# Fitting an antibody to a bacterial IMP dehydrogenase

How does an antibody hold a surface where acids and bases sit side by side, with small nonpolar patches between them? A charge that attracts one neighbor may repel the next, and any polar group that gets buried must give up its water. That was the problem posed by our site on inosine-5'-monophosphate dehydrogenase from Clostridia.

The target sequence, possibly a single domain of the enzyme: MILARDIMTTDVVVVHPDDRVGDVVQLFVQEGVTSAVVIDKEGKIKGIITDGDIMAAVRQRRPVFVDLFNSLFVLEDNNDLTTKVQFLTPRPVKDIMTRRVIAVGEDASIAEIAGLMTDHKIKQVPVVREGQLIGLVRRHDIVQAVARNAT

The starting antibody Fv: VH: QVQLVQSGGEVKKPGASVKVSCKASGYTFTDYPISWVRQAPGQGLEWMGWIRPQYGDTNYEQKFQGRVTMTTDTSTGTAYMELRSLTSDDTAVYYCAREGRLTPLSWTDDVMDVWGQGTTVTVSS VL: DIQLTQSPDSLAVSLGERATINCKSSQSLLLEIKKKNQLAWYQQKPGQPPKLLIYWASTRESGVPDRFSGSGSGTDFTLTISSLQAEDVAVYYCQQYFSDPWTFGGGTKVDIK

Predicted starting complex, target first:
């Protein structure tokens, strides 16, 4: 039986809930990834942050209201991407991350993992042991394992 | 140069409170948590808790929960630790320490890399 | 809570000789995904605050002499002073920062024989 620990990658991009979103954006570019698992200092999963979460936070930005001399002014959102990224840069990851994470134990079967991916429409499943993140199973890892065992 | 400078020593009676200050300089105060650690005479080190100036949140060791309050003043770069209902067992040197090293790559080391000089608090009747 | 047990409690070493201090943790300090042990070593001289020597079990803090080295993983850790100098007379503490509350070992006093 092929298990999560047999096929998982341990080279997982991780971030911390209090990391700055701007630093996460730089990390995504540097590592060539679109997501990271959010863990606390004990390695417990707190969430997942994706480029989609970042883009959703950019789109949710409303026109800025400025109160000057007891008058309310609306600053127009000029759609300058640099300005929008700078507004997000100091925010903590925990403010925009996806908190609900579907993970498996290290002894989960490949079939169980594939079922979770299909049922929840997810591309990757974190692997935990005693509450600590130890790896990640991606869709590619399953396909590769199936291919190796078919030959 | 990164420095933490603490307030002077104090003598207190049992039942009183003490508030120790820790003035930070040489770095961006809000980027780093501050821990408080005490050391009774002839004894080892005892972690009391931390405060994060960026968010104002705290984490206290259970022994001190309900008796300690940690605060910061970000405009002056100063951390404070107040310990209430003092007993002779609270006689110690109290240290503040800066936690960790922020990196742009998302992970901080929660080691205490810079320490204040210590504040001696003596509780006697 | 994670308990740290240091041994020995005190140690006398001739100048230029090796000093070895052990720290044993009640549970693993290894953050497996990062492959980093969350253990630090501090030096404290009389009347002074502690000074960070080693973090991640084996990484020397900037400005710490090469004679100080840390080793070990999981639950068993060692601080070694390869050639004891007069200025190394101090109490040495290990500290875990894996889980709250943070805890220290009981300390090891190092003296010159």
């Amino acid at each position: 039986m092929i298990l999560a620990r047999d096929i998982m990658t341990t080279d997982v991009v991780v971030v911390h809930p209090d990391d700055r979103v701007g630093d996460v954006v730089q990390l995504f570019v540097q590592e060539g990834v679109t997501s990271a698992v959010v863990i606390d200092k004990e390695g417990k999963i707190k969430g997942i942050i994706t480029d989609g979460d970042i883009m959703a936070a950019v789109r949710q930005r409303r026109p800025v209201f400025v109160d000057l001399f007891n008058s309310l002014f609306v600053l127009e959102d000029n759609n300058d991407l640099t300005t929008k990224v700078q507004f997000l840069t100091p925010r903590p990851v925990k403010d925009i991350m996806t908190r609900r994470v579907i993970a498996v134990g290290e002894d989960a079967s490949i079939a169980e993992i594939a079922g979770l991916m299909t049922d929840h429409k997810i591309k990757q499943v974190p692997v935990v042991r005693e509450g600590q993140l130890i790896g990640l199973v991606r869709r590619h890892d399953i396909v590769q394992a199936v291919a190796r065992n078919a030959t | 140069q990164v420095q933490l400078v603490q307030s002077g020593g104090e003598v207190k009676k049992p039942g009183a409170s003490v508030k120790v200050s820790c003035k930070a300089s040489g770095y961006t105060f809000t980027d780093y948590p501050i821990s408080w650690v005490r050391q009774a005479p002839g004894q080892g080190l005892e972690w009391m808790g931390w405060i994060r100036p960026q968010y104002g949140d705290t984490n206290y060791e259970q022994k001190f929960q309900g008796r300690v309050t940690m605060t910061t003043d970000t405009s002056t770069g100063t951390a404070y630790m107040e310990l209430r209902s003092l007993t002779s067992d609270d006689t110690a040197v109290y240290y503040c320490a800066r936690e960790g090293r922020l990196t742009p790559l998302s992970w901080t080391d929660d080691v205490m890399d810079v320490w204040g000089q210590g504040t001696t608090v003596t509780v006697s009747s | 809570d994670i308990q740290l047990t240091q041994s020995p409690d005190s140690l006398a070493v001739s100048l230029g000789e090796r000093a070895t201090i052990n720290c044993k943790s009640s549970q693993s300090l290894l953050l497996e995904i990062k492959k980093k042990n969350q253990l630090a070593w501090y030096q404290q001289k009389p009347g002074q605050p502690p000074k960070l020597l080693i973090y991640w079990a084996s990484t020397r803090e900037s400005g710490v002499p090469d004679r100080f080295s840390g080793s070990g993983s999981g639950t068993d850790f060692t601080l070694t002073i390869s050639s004891l100098q007069a200025e190394d007379v101090a109490v040495y503490y290990c500290q875990q920062y894996f889980s709250d509350p943070w805890t220290f070992g009981g300390g090891t006093k190092v003296d010159i024989k």

Every structure and every shift in binding here was computed, and none was checked by experiment. Numbering runs sequentially along each chain. I label antibody residues heavy or light, and unlabeled residues belong to the target. Each variant was built on the best design so far, which I call the template.

## 1. Tyrosine in place of heavy Gln54

This CDR-H2 glutamine only grazed Arg20 and Pro90, both in target loops. The model predicted improved binding with tyrosine, and the variant became the template. The ring lay against both residues, and the side chain hydrogen-bonded to the Pro90 backbone, although heavy Asp110 lost its salt bridge to Lys41. A broad ring probably filled space that glutamine had left open.

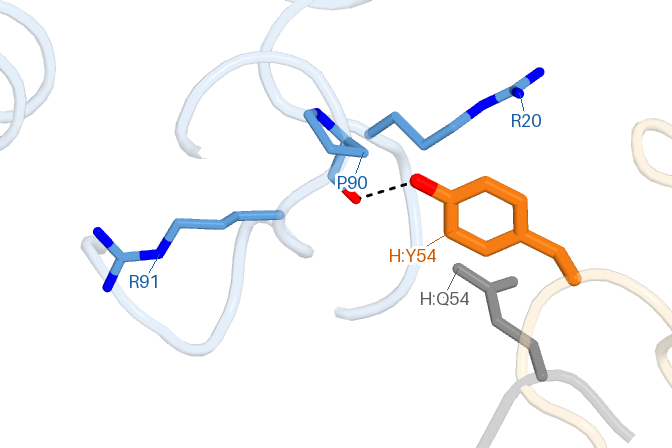
Tyrosine in place of heavy Gln54 near Arg20, Pro90 and Arg91, with the old side chain gray, the new one orange and target residues blue. Dashes in these pictures mark polar contacts in a single prediction; some don't hold up in repeat predictions, and the text doesn't count them.

## 2. Glutamine in place of heavy Asp31

In CDR-H1, this aspartate formed a salt bridge with Arg20. The glutamine variant's computed affinity came out behind, so the template stayed. Glutamine hardly reached the arginine, and Lys41 traded light Asp100 for heavy Asp110 as its partner. The likely cost was the missing negative charge beside Arg20.

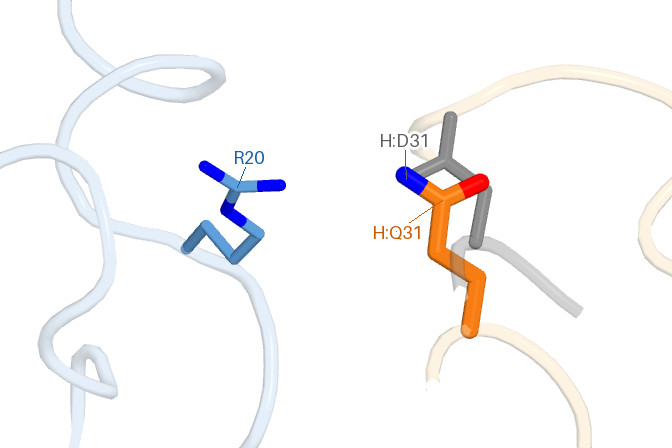
Glutamine in place of heavy Asp31, beside Arg20.

## 3. Tyrosine in place of heavy Asp109

This CDR-H3 aspartate had no lasting contact with the target. As I read the prediction, tyrosine was a loss for binding, and it was dropped. It found no partner either, while the salt bridge from light Asp100 to Lys41 disappeared. Local contacts did not explain the result.

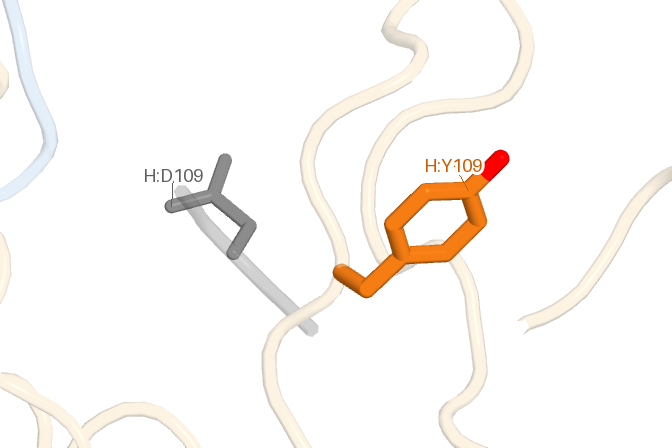
Tyrosine in place of heavy Asp109, with the old binder overlaid on the new pose and no target residue near enough to draw.

## 4. Tyrosine in place of light Glu32

This CDR-L1 glutamate paired with Arg129, rested against Gln132 and Ile134 on a target strand, and made a backbone hydrogen bond to Gln132. Modelled binding improved with tyrosine, giving us a new template. The strand contacts survived, and a hydrogen bond to Glu130 replaced the salt bridge. I suspect a neutral ring suited this partly nonpolar spot better than an acid did, especially with Glu130 nearby.

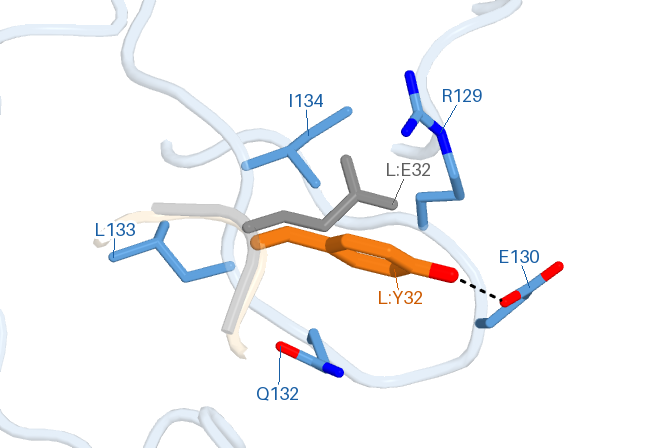
Tyrosine in place of light Glu32, with Arg129, Glu130, Gln132, Leu133 and Ile134.

## 5. Tyrosine in place of heavy Asp109

This edit returned on the updated template, where the aspartate still had no steady partner. Predicted affinity came out even, and the template stood. Tyrosine again engaged nothing, while heavy Trp107 gained contact with Asp19 and heavy Tyr54 eased off Pro90. Neither attempt suggested that a ring here had anything to reach.

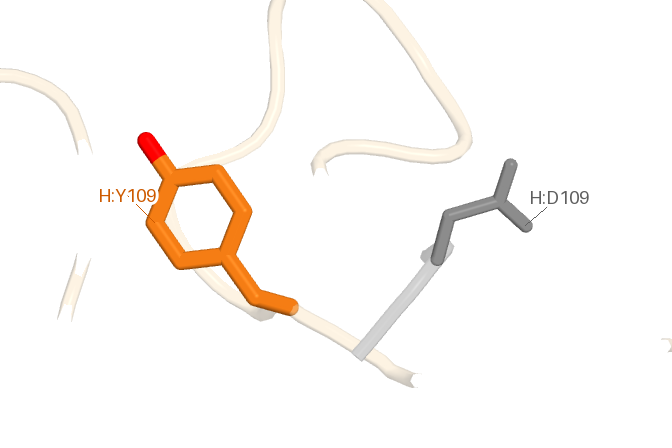
Tyrosine in place of heavy Asp109, with the old binder superimposed on the new pose and no target residue in drawing range.

## 6. Glycine in place of light Phe98

This CDR-L3 ring leaned against Glu42 in a target loop. To my eye, the prediction made glycine a large loss, and it was not kept. Glycine only skimmed Lys41 and Glu42. New contacts elsewhere, including a hydrogen bond from light Gln38 to the Lys41 backbone, apparently could not replace the ring's surface.

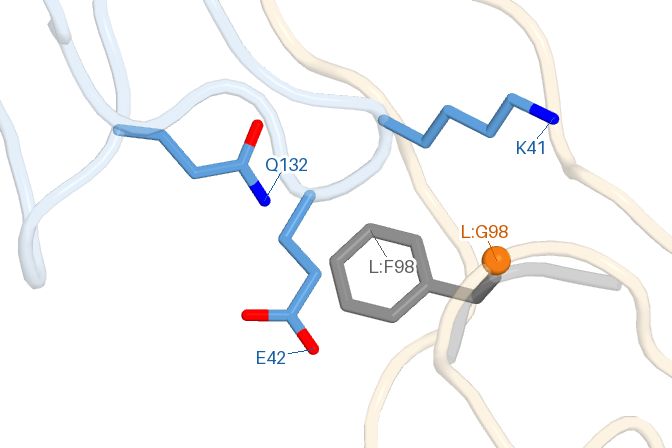
Glycine in place of light Phe98, near Lys41, Glu42 and Gln132.

## 7. Asparagine in place of light Phe98

The same ring against Glu42 next gave way to a small amide. The model reported badly impaired binding, and phenylalanine stayed. Asparagine scarcely met the loop, light Ser99 lost its hydrogen bond to Glu42, and light Asp100 lost its bridge to Lys41. Both replacements pointed to a need for bulk, perhaps specifically an aromatic face.

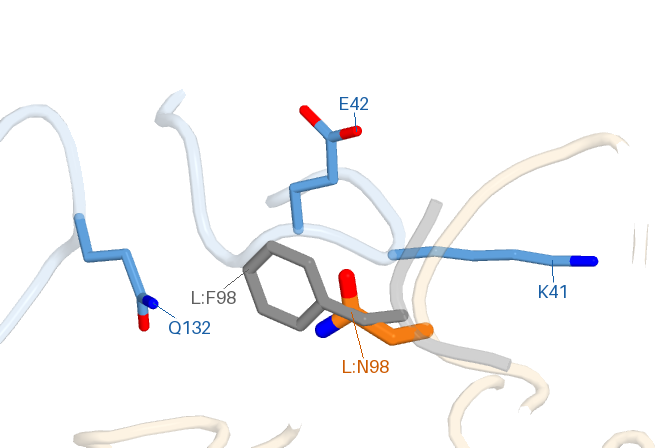
Asparagine in place of light Phe98, near Lys41, Glu42 and Gln132.

## 8. Leucine in place of light Ile33

This CDR-L1 isoleucine nestled among Val12, Val14, Leu133 and Ile134, with a backbone-to-backbone hydrogen bond to Leu133. The leucine variant's predicted affinity fell far behind the template's, and it was set aside. Leucine kept the other nonpolar contacts but lost Val14 and the hydrogen bond. Isoleucine branches closer to the backbone than its isomer does, and that shape probably mattered for seating the loop.

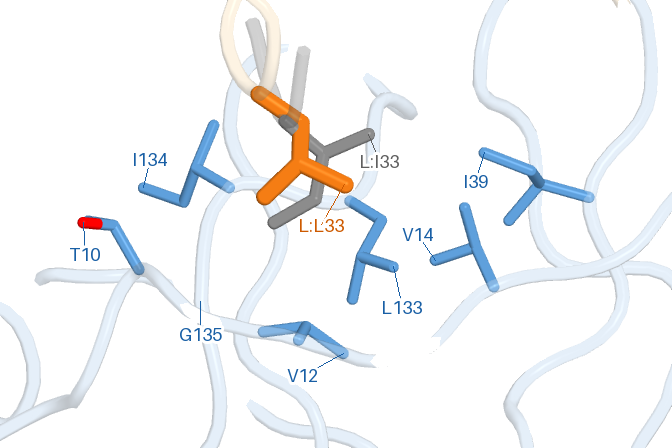
Leucine in place of light Ile33, among Val12, Val14, Leu133, Ile134 and their neighbors.

## 9. Phenylalanine in place of light Asp100

This CDR-L3 aspartate formed a salt bridge with Lys41. I read phenylalanine as a non-event for predicted binding, so the aspartate remained. The ring lay along the lysine, and heavy Trp107 gained a backbone hydrogen bond to that same residue. Those contacts may have offset the lost charge pair.

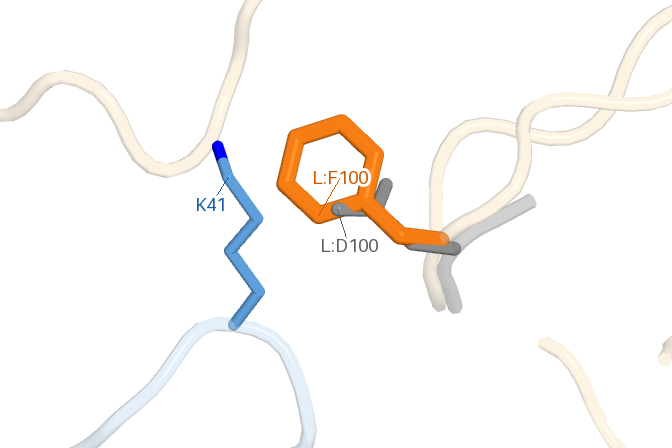
Phenylalanine in place of light Asp100, beside Lys41.

## 10. Arginine in place of heavy Tyr55

This CDR-H2 tyrosine touched Asp18 and Pro92 and hydrogen-bonded to the Asp18 backbone. The calculation showed impaired binding with arginine, which was not adopted. Arginine merely brushed Asp18, Pro90 and Pro92, forming no salt bridge, and light-chain contacts with Val14 and Lys41 lapsed. A flexible cation seemed a poor substitute for a ring against proline.

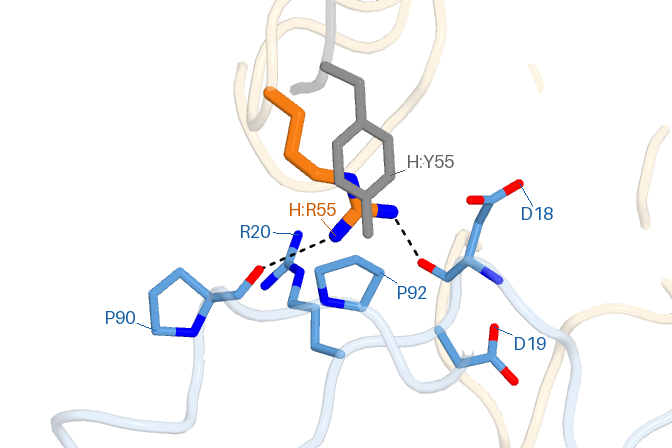
Arginine in place of heavy Tyr55, with Asp18, Asp19, Arg20, Pro90 and Pro92.

## 11. Aspartate in place of light Ser99

This CDR-L3 serine sat against Glu42 and hydrogen-bonded to it. The aspartate variant came out far behind in computed affinity, and serine stayed. Contact with Glu42 persisted, but the hydrogen bond gave way to neighboring negative charges. Repulsion, together with the loss of a donor, was the natural explanation.

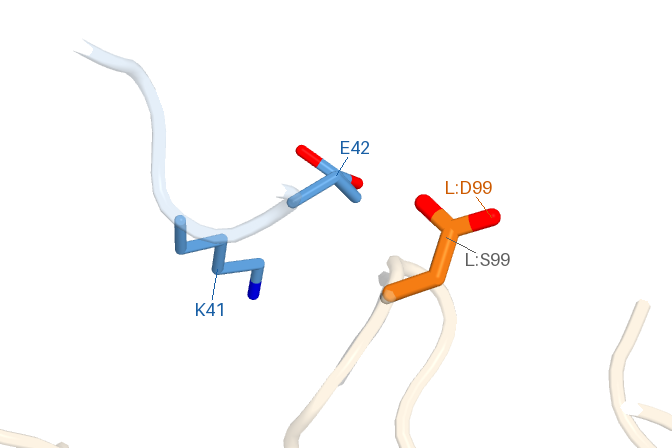
Aspartate in place of light Ser99, near Lys41 and Glu42.

## 12. Lysine in place of heavy Arg52

This CDR-H2 arginine lay against Asp18 and formed a salt bridge with it. My reading of the model was that lysine made little difference, so the template held. Lysine kept the bridge with less surface contact, and heavy Tyr55 moved its hydrogen bond from the backbone of Asp18 to that of Pro90. Either cation appeared to serve.

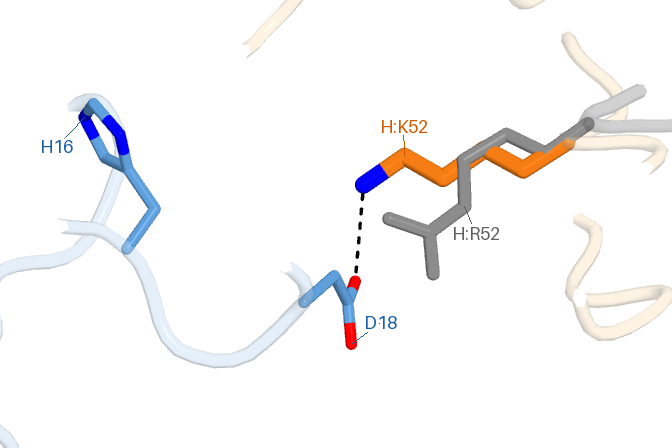
Lysine in place of heavy Arg52, near His16 and Asp18.

## 13. Aspartate in place of light Trp102

This CDR-L3 tryptophan made only glancing contact with Lys41. The model returned improved binding for aspartate, and this variant became the template. The new carboxylate formed a salt bridge with Lys41, which light Asp100 also engaged. A large ring doing little at the interface had given way to a complementary charge, the probable source of the gain.

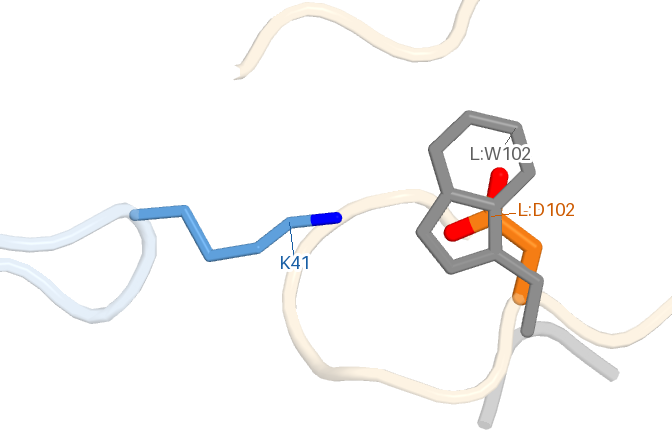
Aspartate in place of light Trp102, beside Lys41.

## 14. Tyrosine in place of heavy Leu105

This CDR-H3 leucine rested on Asp23 and Leu27 in a target helix. Predicted affinity with tyrosine came out level, and leucine remained. The ring kept Leu27 but let go of Asp23, while heavy Ser106 gained a hydrogen bond to His16. Extra bulk apparently bought nothing here.

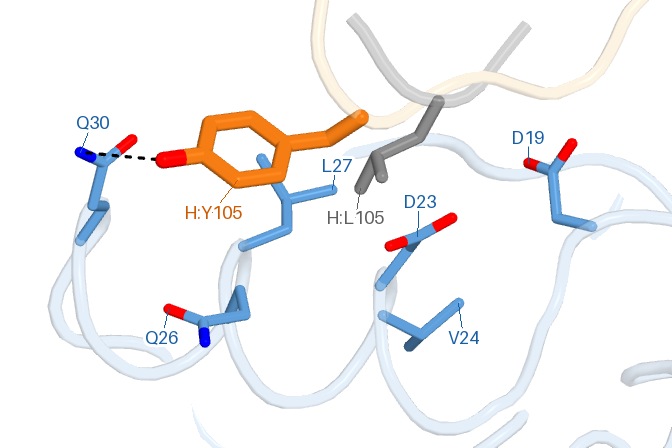
Tyrosine in place of heavy Leu105, with Asp23, Leu27 and nearby target residues.

## 15. Phenylalanine in place of heavy Tyr54

The tyrosine from our first variant contacted Arg20 and Pro90 and hydrogen-bonded to the Pro90 backbone. Removing its hydroxyl struck me as a non-event in the predictions, and tyrosine stayed. Phenylalanine kept the ring contacts without the hydrogen bond, and light Tyr97 gained a backbone hydrogen bond to Lys41. That suggested the ring had supplied most of the earlier benefit.

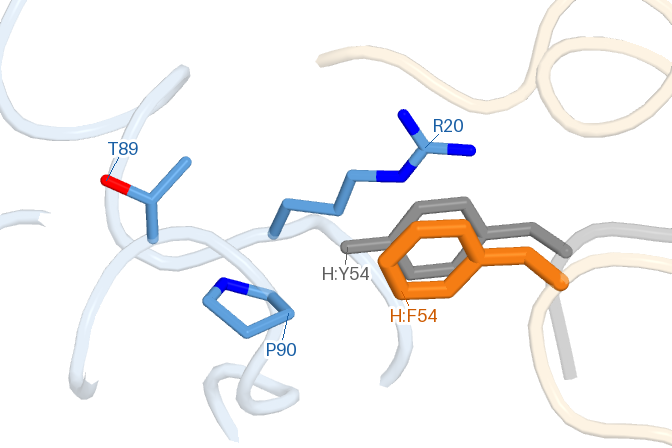
Phenylalanine in place of heavy Tyr54, with Arg20, Thr89 and Pro90.

## 16. Glycine in place of heavy Leu105

Here the leucine touching Asp23 and Leu27 lost its whole side chain. Modelled binding was essentially unaltered, as was the template. Glycine made no steady contact with the target. Since both growing and removing this side chain were tolerated, I inferred that the helix contact contributed little.

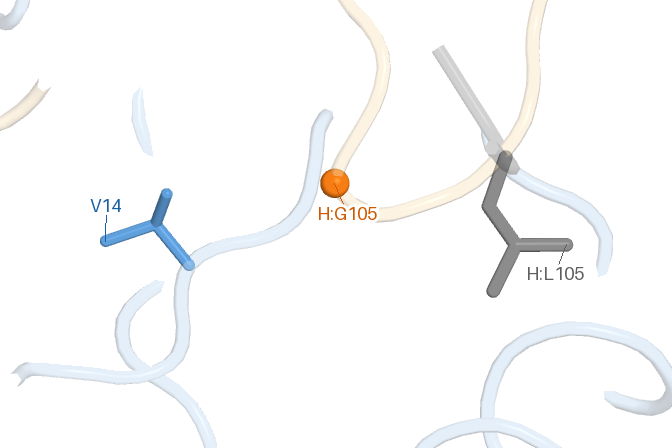
Glycine in place of heavy Leu105, with target Val14 drawn and the old binder overlaid on the new pose.

## 17. Lysine in place of heavy Ser106

This CDR-H3 serine lay at the fringe of His16 and Asp19. The lysine variant's computed affinity came out even, and it was not carried forward. Lysine brought its positive charge close to Arg20, while light Ile33 regained its backbone hydrogen bond to Leu133. Any repulsion may have been small or offset, though the contacts could not say which.

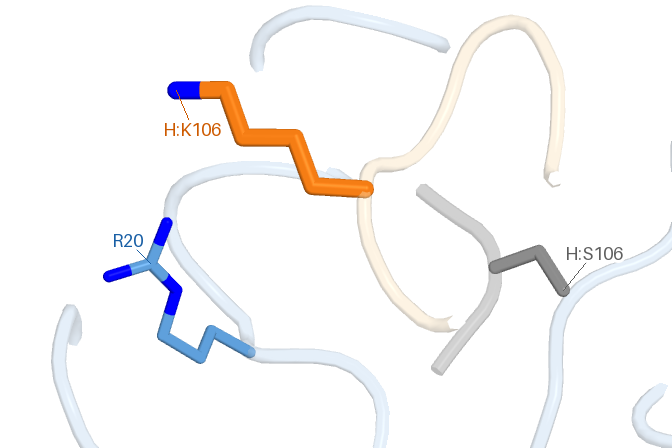
Lysine in place of heavy Ser106, near Arg20, with the old binder overlaid on the new pose.

## What the predictions favored

The best design was variant 13, carrying tyrosine in place of heavy Gln54, tyrosine in place of light Glu32 and aspartate in place of light Trp102. Its predicted binding was far better than the starting antibody's, and its interface was modelled with confidence.

Its sequence: VH: QVQLVQSGGEVKKPGASVKVSCKASGYTFTDYPISWVRQAPGQGLEWMGWIRPYYGDTNYEQKFQGRVTMTTDTSTGTAYMELRSLTSDDTAVYYCAREGRLTPLSWTDDVMDVWGQGTTVTVSS VL: DIQLTQSPDSLAVSLGERATINCKSSQSLLLYIKKKNQLAWYQQKPGQPPKLLIYWASTRESGVPDRFSGSGSGTDFTLTISSLQAEDVAVYYCQQYFSDPDTFGGGTKVDIK

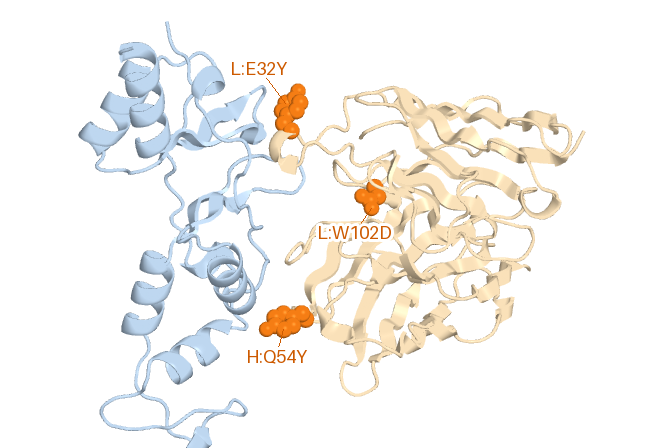
The final complex, with the target pale blue, the antibody pale orange and side chains that differ from the start as orange spheres.

So what did this target want? The predictions were most sensitive to the light chain. They favored isoleucine at light 33 in the nonpolar patch around Val12 and Leu133, with tyrosine beside it at light 32. At Glu42 they favored a bulky ring at light 98 and a neutral hydrogen-bond donor at light 99. Lys41 was well served by an acid at light 102, while light 100 accepted either an acid or a ring.

On the heavy chain, the model favored rings at 54 and 55 against the prolines, an acid at 31 for Arg20, and either cation at 52 for Asp18. Edits at heavy 105, 106 and 109 offered no predicted gain.

The things to avoid, on these predictions, were shrinking light Phe98, putting an acid at light 99 against Glu42, neutralizing heavy Asp31, trading the ring of heavy Tyr55 for arginine, and assuming that leucine could stand in for light Ile33.